# Swaps in an antibody Fv against a DUF551 protein

A tryptophan sits on a loop of the target, a DUF551 domain-containing protein from Pseudomonadaceae, with the antibody's light chain gathered around it. All structures and outcomes here are model predictions, and none comes from an experiment.

Target: MSEWISVETALPSDEEGTVAVLTKENDVLTAWATYWSGARSDFACWTFPHPDDDDSVVTHWCRLPPLPKA

Starting Fv: VH: EVQLVQSGGGLVQPGRSLRLSCTASGFTFSVFLISWVRQAPGKGLEWVGFIRTKEDGYTTEYAASVKGRFTISRDDSKSIAYLQMNSLKTEDTAVYYCTRNGGADSYWGQGTLVTVSS VL: DVVMTQSPLSLPVTPGEPASISCRSSQSYRLDDRHHMLDWYLQKPGQSPQLLIYLASNRASGVPDRFSGSGSGTDFTLKISRVEAEDVGVYYCMQTDASVRRTFGPGTKVDIK

The predicted pose of the binder on its target:
């Protein structure tokens, strides 16, 4: 089972792709971690599919299950 | 609660050395980049440099004004970042801040005054 | 080297009225199509700096919605829709370049008239 990970404990690698995020407002959204460069410590922001969510403050994240097969 | 607590400042003569410490709590220190920023008395903010994590090889970047004289290091087992300042000049007189920044979150130490005076 | 300018350098304000601060950089840097590498900080009297806006337009944690950022390329603006007494201090823009090096603007001092 995926568990919520605090952003103060760890951030997903860019290879994780899209993850579930929990916001400060207790919304559950999808997002991905965006980095300044190829370096793993260069976290810049969370990027959301819908730009209107870009102000969201993420507190936790978790891995999504694999996509269902077609 | 995320905290960055600084120590190690003081008055030193030009040409001498000083080491500042920044002790972190409330987060997993070893997975976050740590930066240093300074502010000369009555002046604006100036970025000094940063140190990356072990996963990125502890690489560092420095402002041109301090490169070759200042060294940033970290001890992940103690959750401490260090700023080693060598060959100090009067122009280095400033309050020095350590910070952890990323995305929506920004955490700063309380600042440590370094005075370089004859 | 990146050169940052801010306008005005001193901004007297009346509480309840809007305020606007401009920042210009000598070079443009973007993280991606949606994110400009420009942040805004506030340093209140006697305090450490605090982040207000990151990547030109995103409000940092706990920042009230009266603060907004806009702009692109080399020209950026911070707006306060209704100034409050607690908003006094020095506002800095900061740009991150492609090598993750950072440059602060000279600051804009906001004071109550």
């Amino acid at each position: 089972m995926s568990e919520w990970i605090s952003v103060e404990t760890a951030l997903p690698s860019d290879e994780e792709g899209t993850v579930a995020v929990l916001t400060k407002e207790n919304d559950v959204l999808t997002a991905w971690a965006t980095y300044w460069s190829g370096a793993r410590s260069d976290f810049a922001c969370w990027t959301f599919p819908h730009p209107d969510d870009d102000d969201s403050v993420v507190t936790h994240w978790c891995r999504l299950p694999p996509l269902p097969k077609a | 609660e995320v905290q960055l607590v600084q120590s190690g400042g003081g008055l030193v003569q030009p040409g001498r050395s000083l080491r500042l410490s920044c002790t972190a709590s409330g987060f997993t220190f070893s997975v976050f980049l740590i930066s240093w920023v300074r502010q000369a008395p009555g002046k604006g903010l100036e970025w000094v440099g940063f140190i990356r994590t072990k996963e990125d090889g502890y690489t560092t970047e420095y402002a041109a004004s301090v490169k070759g004289r200042f060294t940033i290091s970290r001890d992940d087992s103690k959750s401490i970042a260090y700023l080693q300042m060598n060959s100090l000049k009067t122009e280095d007189t400033a309050v020095y801040y350590c910070t952890r920044n990323g995305g929506a979150d920004s955490y700063w130490g309380q600042g440590t005054l370094v005075t370089v005076s004859s | 080297d990146v050169v940052m300018t801010q306008s005005p350098l001193s901004l007297p304000v009346t509480p309840g009225e809007p305020a606007s601060i401009s920042c210009r950089s000598s070079q443009s840097y973007r993280l991606d199509d949606r994110h400009h590498m420009l942040d805004w900080y506030l340093q209140k009297p006697g305090q450490s700096p605090q982040l207000l806006i990151y990547l030109a337009s995103n409000r940092a944690s706990g920042v009230p919605d009266r603060f907004s950022g806009s702009g692109s390329g080399t020209d950026f603006t911070l707006k306060i829709s209704r100034v409050e007494a607690e908003d006094v201090g020095v506002y800095y823009c900061m740009q991150t370049d492609a090598s993750v090096r950072r440059t602060f603007g000279p600051g804009t001092k906001v004071d109550i008239k």

HC and LC mark the binder's heavy and light chains, each numbered sequentially rather than by an antibody scheme. Residues without either label belong to the target. Each variant is compared with the template, the best design so far.

At the start, the HC meets target Glu8 and the loop from Ala39 to Asp42. The LC covers Trp36, the strand around Cys45, and the acidic pair Asp54 and Asp55.

## HC T28D/D56N and LC R34E

Q: What happens when charges change across CDR-H1, H2 and L1?

A: The variant is far less likely to bind, by the model, and has no reliable pose. In the template, HC Thr28 hydrogen-bonds to the Glu8 and Thr9 backbone, HC Asp56 to Arg40 and Ser41, and LC Arg34 pairs with Asp54. The new acids may be repelled by Glu8 and Asp54.

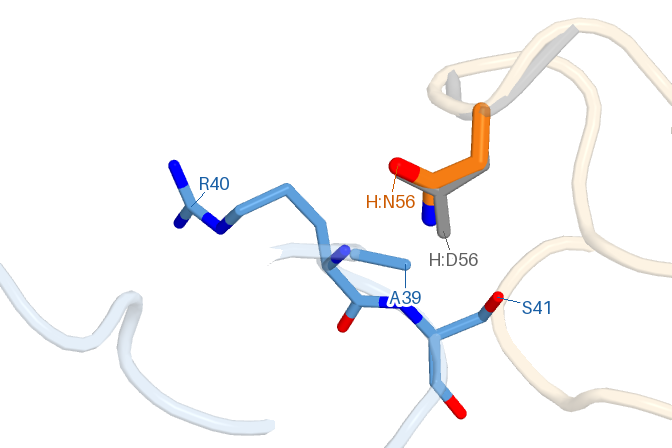
HC D56N laid onto the template's pose near Ala39, Arg40 and Ser41, with the old side chain gray, the new one orange and target residues blue. The close-ups each come from a single predicted structure, whose polar contacts are dashed; some don't hold up in repeat predictions, and the text doesn't count them.

## HC T53R/E55Y/D56R

Q: How does CDR-H2 fare with two arginines and a tyrosine?

A: Computed binding drops sharply, and no dependable pose emerges. The swaps remove HC Glu55's salt bridge to Arg40, the hydrogen-bonding HC Asp56, and HC Thr53, which rests against Ser41. Positive charges facing Arg40 probably repel it.

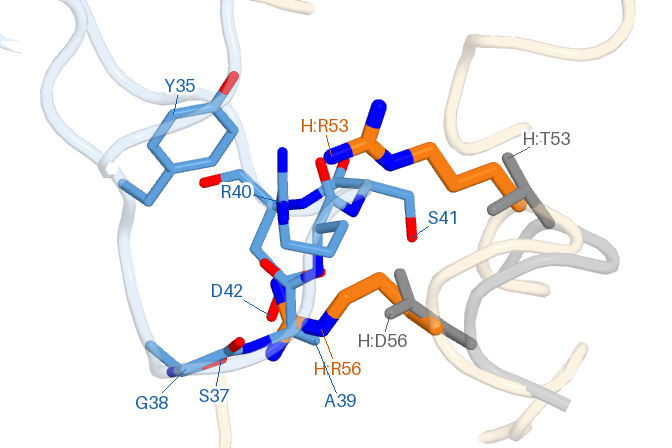
HC D56R and T53R laid onto the template's pose beside target Ala39, Arg40, Ser41 and Asp42.

## HC G102I/G103W and LC L31M

Q: What do bulk in CDR-H3 and a methionine in CDR-L1 do?

A: This variant is predicted to bind worse. HC Trp103 lies against Phe43 and Cys45, but the glycine's backbone hydrogen bond to Ala44 disappears. HC Ile102 only grazes Phe43, and LC Met31 trades Trp36 for Cys45. The new packing apparently fails to repay the losses, which include HC Tyr107's bond to Glu8.

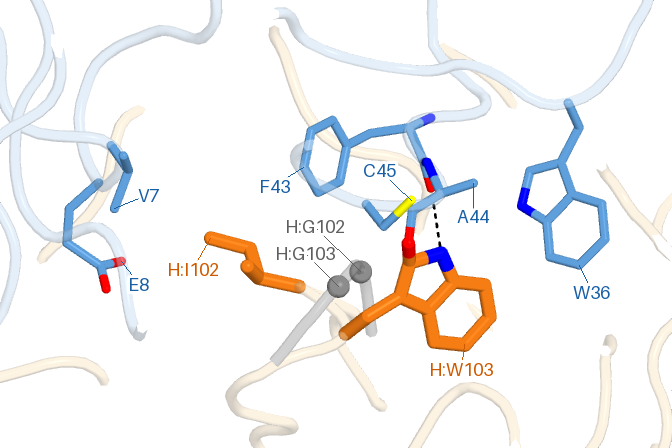
HC G103W and G102I near target Phe43, Ala44 and Cys45.

## HC R52L/G103W and LC L55V

Q: What if that tryptophan comes with swaps in CDR-H2 and L2?

A: The prediction puts it far behind, with its placement uncertain. Leucine cannot form HC Arg52's salt bridge to Asp42, and valine has less reach than LC Leu55, which touches Trp36 and Cys45. HC Gly103 is also gone, so no single swap can be blamed.

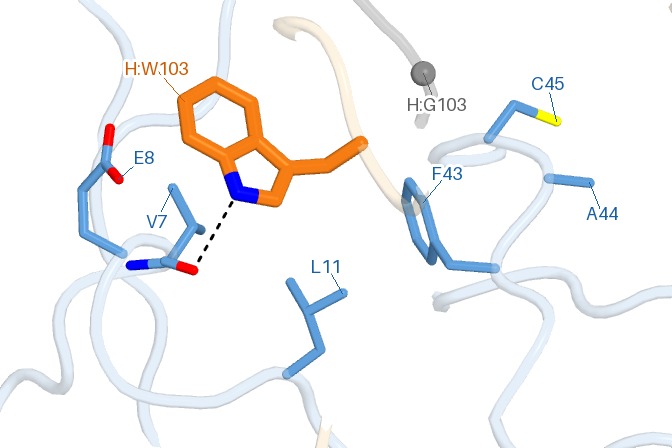
HC G103W near target Phe43, Ala44 and Cys45.

## HC F27Y/T28Y/G102E

Q: How do tyrosines in CDR-H1 and a glutamate in CDR-H3 compare?

A: The modelled interface deteriorates. HC Tyr27 meets Glu8 as phenylalanine does, and HC Glu102 gains contact with Phe43. HC Tyr28 still touches Thr9 but lacks threonine's hydrogen bonds to the target backbone, a plausible source of the decline.

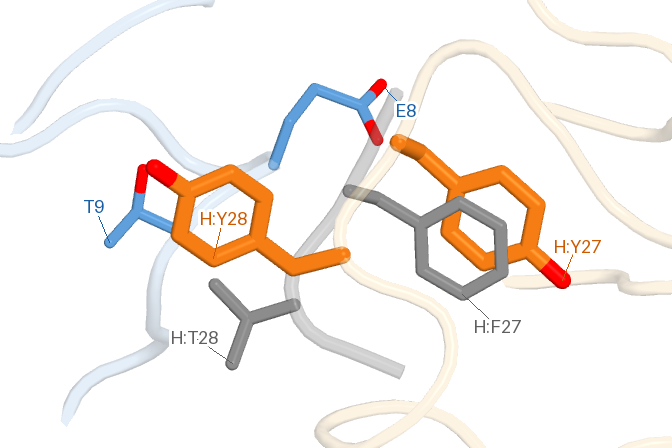
HC T28Y and F27Y beside target Glu8 and Thr9.

## HC G26E/T28P and LC L31Y

Q: What follows from changing CDR-H1 and enlarging a CDR-L1 leucine?

A: Predicted binding is much worse, and the model cannot settle on a pose. HC Glu26 brings an acid near Glu8, while HC Pro28 has neither threonine's hydroxyl nor its backbone NH. Tyrosine may also crowd LC Leu31's place among Thr34, Trp36 and Ala44.

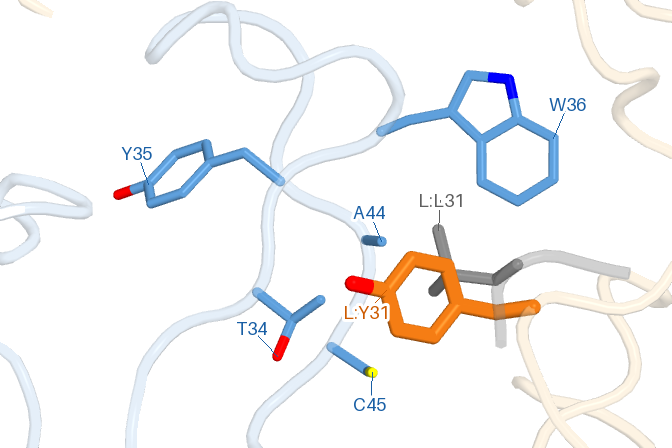
LC L31Y near target Thr34, Trp36 and Ala44.

## LC R34L/N58F/T96N

Q: What is the effect of one swap in each LC CDR?

A: Computed binding goes down steeply, leaving no trustworthy pose. Leucine cannot reproduce LC Arg34's bonds to Asp54 and the Phe48 backbone. LC Phe58 puts a nonpolar ring by Asp54, and LC Asn96 alters a contact with Trp36. The acidic patch may be left short of polar partners.

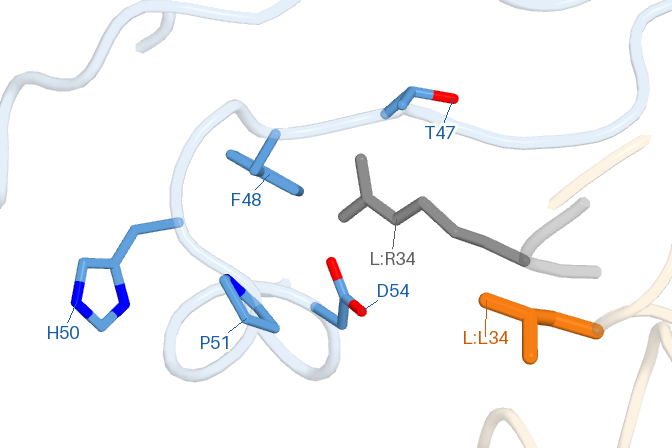
LC R34L near target Phe48, Pro51 and Asp54.

## LC H35R

Q: How does arginine compare with histidine in CDR-L1?

A: The variant comes out ahead in the prediction and becomes the template. LC His35 simply rests against Cys45 and Thr47, whereas the longer arginine hydrogen-bonds to Thr47. That bond seems to outweigh the loss of LC Arg34's bond to Phe48 and LC Val100's contact with Trp36.

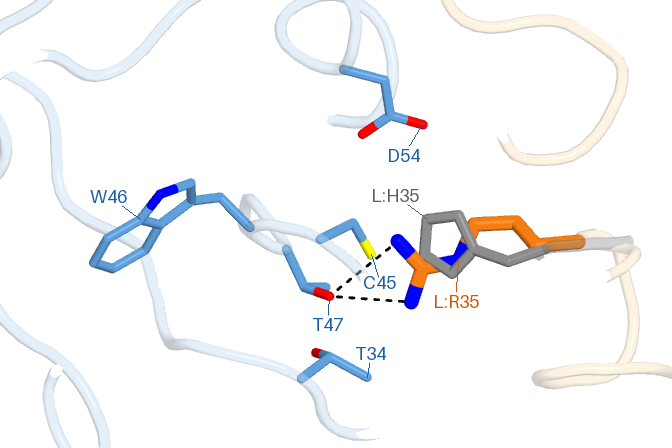
LC H35R near target Cys45 and Thr47.

## LC N58R

Q: What does arginine do at this CDR-L2 position?

A: Computed binding is essentially unchanged, so the template stays. LC Asn58 hardly reaches Asp54 and Asp55, while arginine forms a salt bridge with Asp54, bonds to the Trp46 backbone and leans on Cys45. The contacts do not explain why this brings no gain.

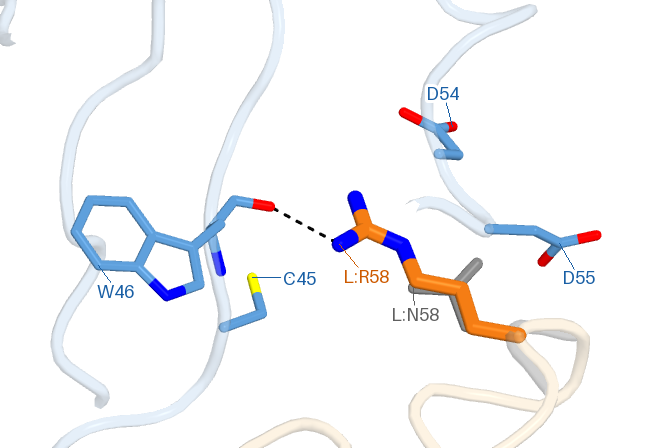
LC N58R near target Cys45, Trp46, Asp54 and Asp55.

## HC L33K and LC A56G/N58R

Q: What if that arginine joins a CDR-H1 lysine and a CDR-L2 glycine?

A: The modelled interface improves, and all three swaps enter the template. HC Leu33 only brushes Ser41 and Asp42, but lysine forms a salt bridge with Asp42. LC Arg58 repeats its contacts, and LC position 56 has no lasting contact before or after. Since N58R alone is neutral, the lysine is a plausible contributor, though the glycine or the combination may matter.

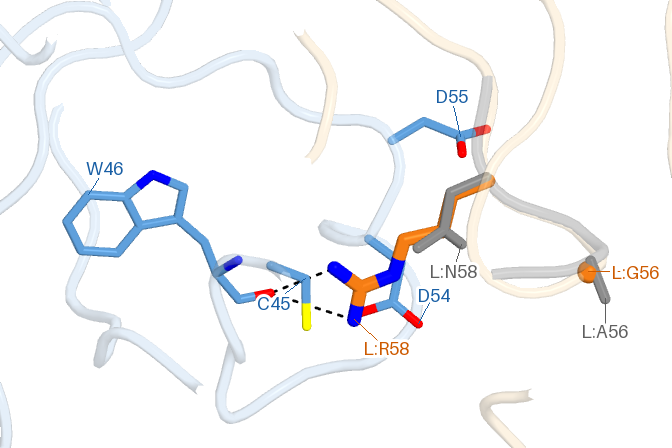
LC N58R and A56G, with target Cys45, Trp46, Asp54 and Asp55.

## HC D56G

Q: What happens when this CDR-H2 side chain is removed?

A: By the model, the variant is far less likely to bind, and its pose is unresolved. HC Asp56 sits against Ala39 and Arg40, hydrogen-bonding to the backbone of Arg40 and Ser41 and to the serine side chain. This lone swap suggests that the carboxylate anchors the loop, though glycine's flexibility may add to the damage.

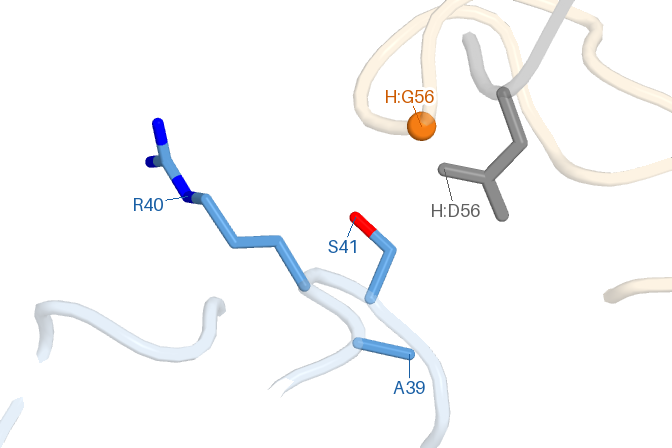
HC D56G beside target Ala39, Arg40 and Ser41.

## LC Y29P

Q: How does proline fare in place of this CDR-L1 tyrosine?

A: It is predicted to bind worse. LC Tyr29 lies against Trp36, which proline scarcely reaches, and LC Leu31 loses Thr34. New contacts elsewhere, including LC Thr96 on Trp36, apparently cannot replace the aromatic ring.

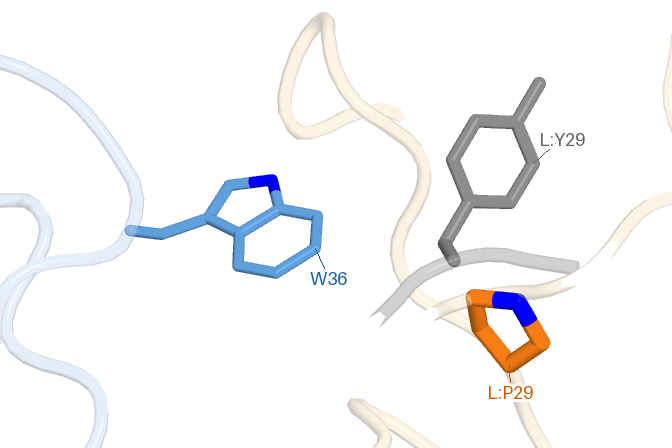
LC Y29P beside target Trp36.

## LC S61L

Q: What does a larger, nonpolar residue do in CDR-L2?

A: Computed binding goes down. Leucine keeps LC Ser61's contact with Val57 and adds Lys24. The contacts offer no clear reason, though a greasy side chain may suit a charged neighbor poorly.

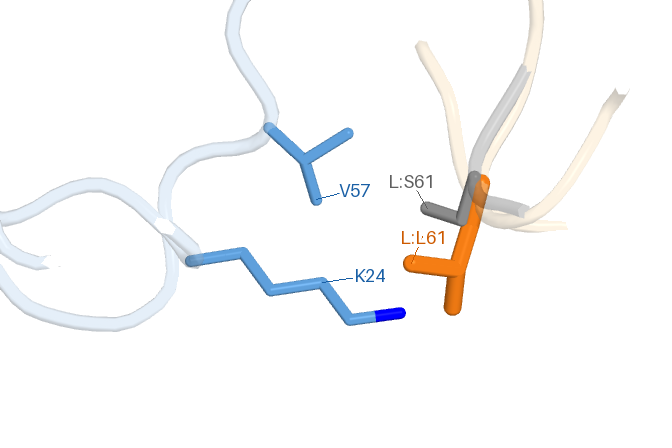
LC S61L near target Lys24 and Val57.

## LC Y29L

Q: And how does leucine compare with the CDR-L1 tyrosine?

A: This variant falls behind in the prediction. LC Leu29 has no stable target contact, LC Asp97 loses its backbone bond to Trp36, and LC Leu31 again leaves Thr34. Together with proline, this suggests that Trp36 prefers a long aromatic partner here.

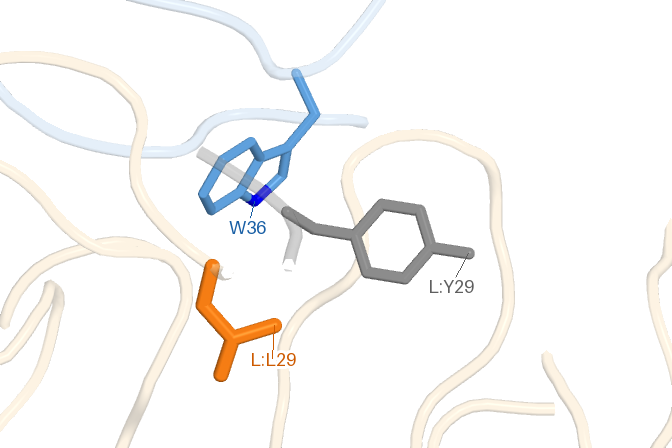
LC Y29L beside target Trp36.

## HC G102W and LC R35Q/A98I

Q: What comes of a CDR-H3 tryptophan with swaps in CDR-L1 and L3?

A: The modelled interface deteriorates greatly. HC Trp102 reaches Val7, Leu11 and Phe43, where glycine only skims Phe43, but the HC Gly103 bond to Ala44 and the HC Thr28 bond to Thr9 vanish. LC Gln35 lacks arginine's bond to Thr47, and LC Ile98 loses alanine's faint contact with Trp36. Lost hydrogen bonds probably outweigh the added packing.

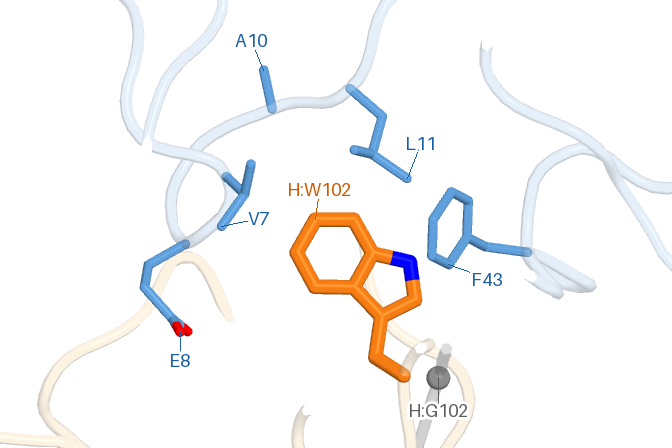
HC G102W near target Val7, Leu11 and Phe43.

## The final template

The best design carries HC L33K and LC H35R/A56G/N58R. It is predicted to bind far better than the start, with a confidently modelled interface.

Final Fv: VH: EVQLVQSGGGLVQPGRSLRLSCTASGFTFSVFKISWVRQAPGKGLEWVGFIRTKEDGYTTEYAASVKGRFTISRDDSKSIAYLQMNSLKTEDTAVYYCTRNGGADSYWGQGTLVTVSS VL: DVVMTQSPLSLPVTPGEPASISCRSSQSYRLDDRRHMLDWYLQKPGQSPQLLIYLGSRRASGVPDRFSGSGSGTDFTLKISRVEAEDVGVYYCMQTDASVRRTFGPGTKVDIK

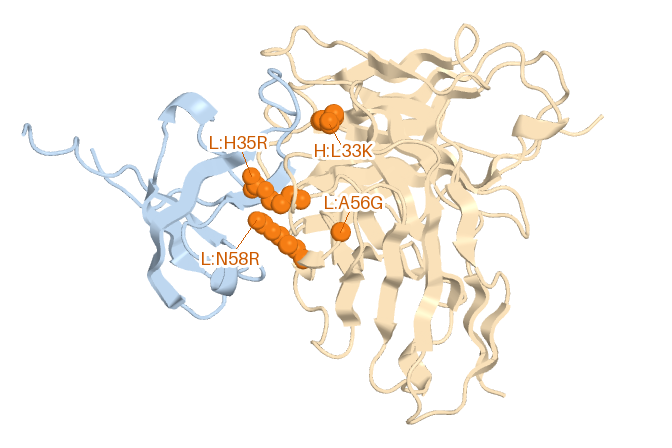
The final complex, with the target pale blue, the binder pale orange and side chains that differ from the start as orange spheres.

## What this target wants

The predictions favor matched charges and hydrogen bonds. Around Arg40 and Ser41, that means acids at HC 55 and especially HC 56. Asp42 takes HC Lys33 and HC Arg52, while Asp54 and Asp55 take LC Arg58 and LC Arg59. Glu8 is held by HC Arg100 and HC Tyr107, with HC Thr28 bonding to the nearby backbone.

Single swaps support arginine at LC 35 for Thr47, tyrosine at LC 29 for Trp36, and serine over leucine at LC 61. LC Leu31 and LC Met37 complete the packing on Trp36.

The predictions argue against removing HC Asp56 or LC Tyr29. With less certainty, since these swaps come only in groups, they also disfavor placing like charges face to face, replacing HC Thr28, and enlarging HC Gly102 or HC Gly103, where the backbone meets Ala44.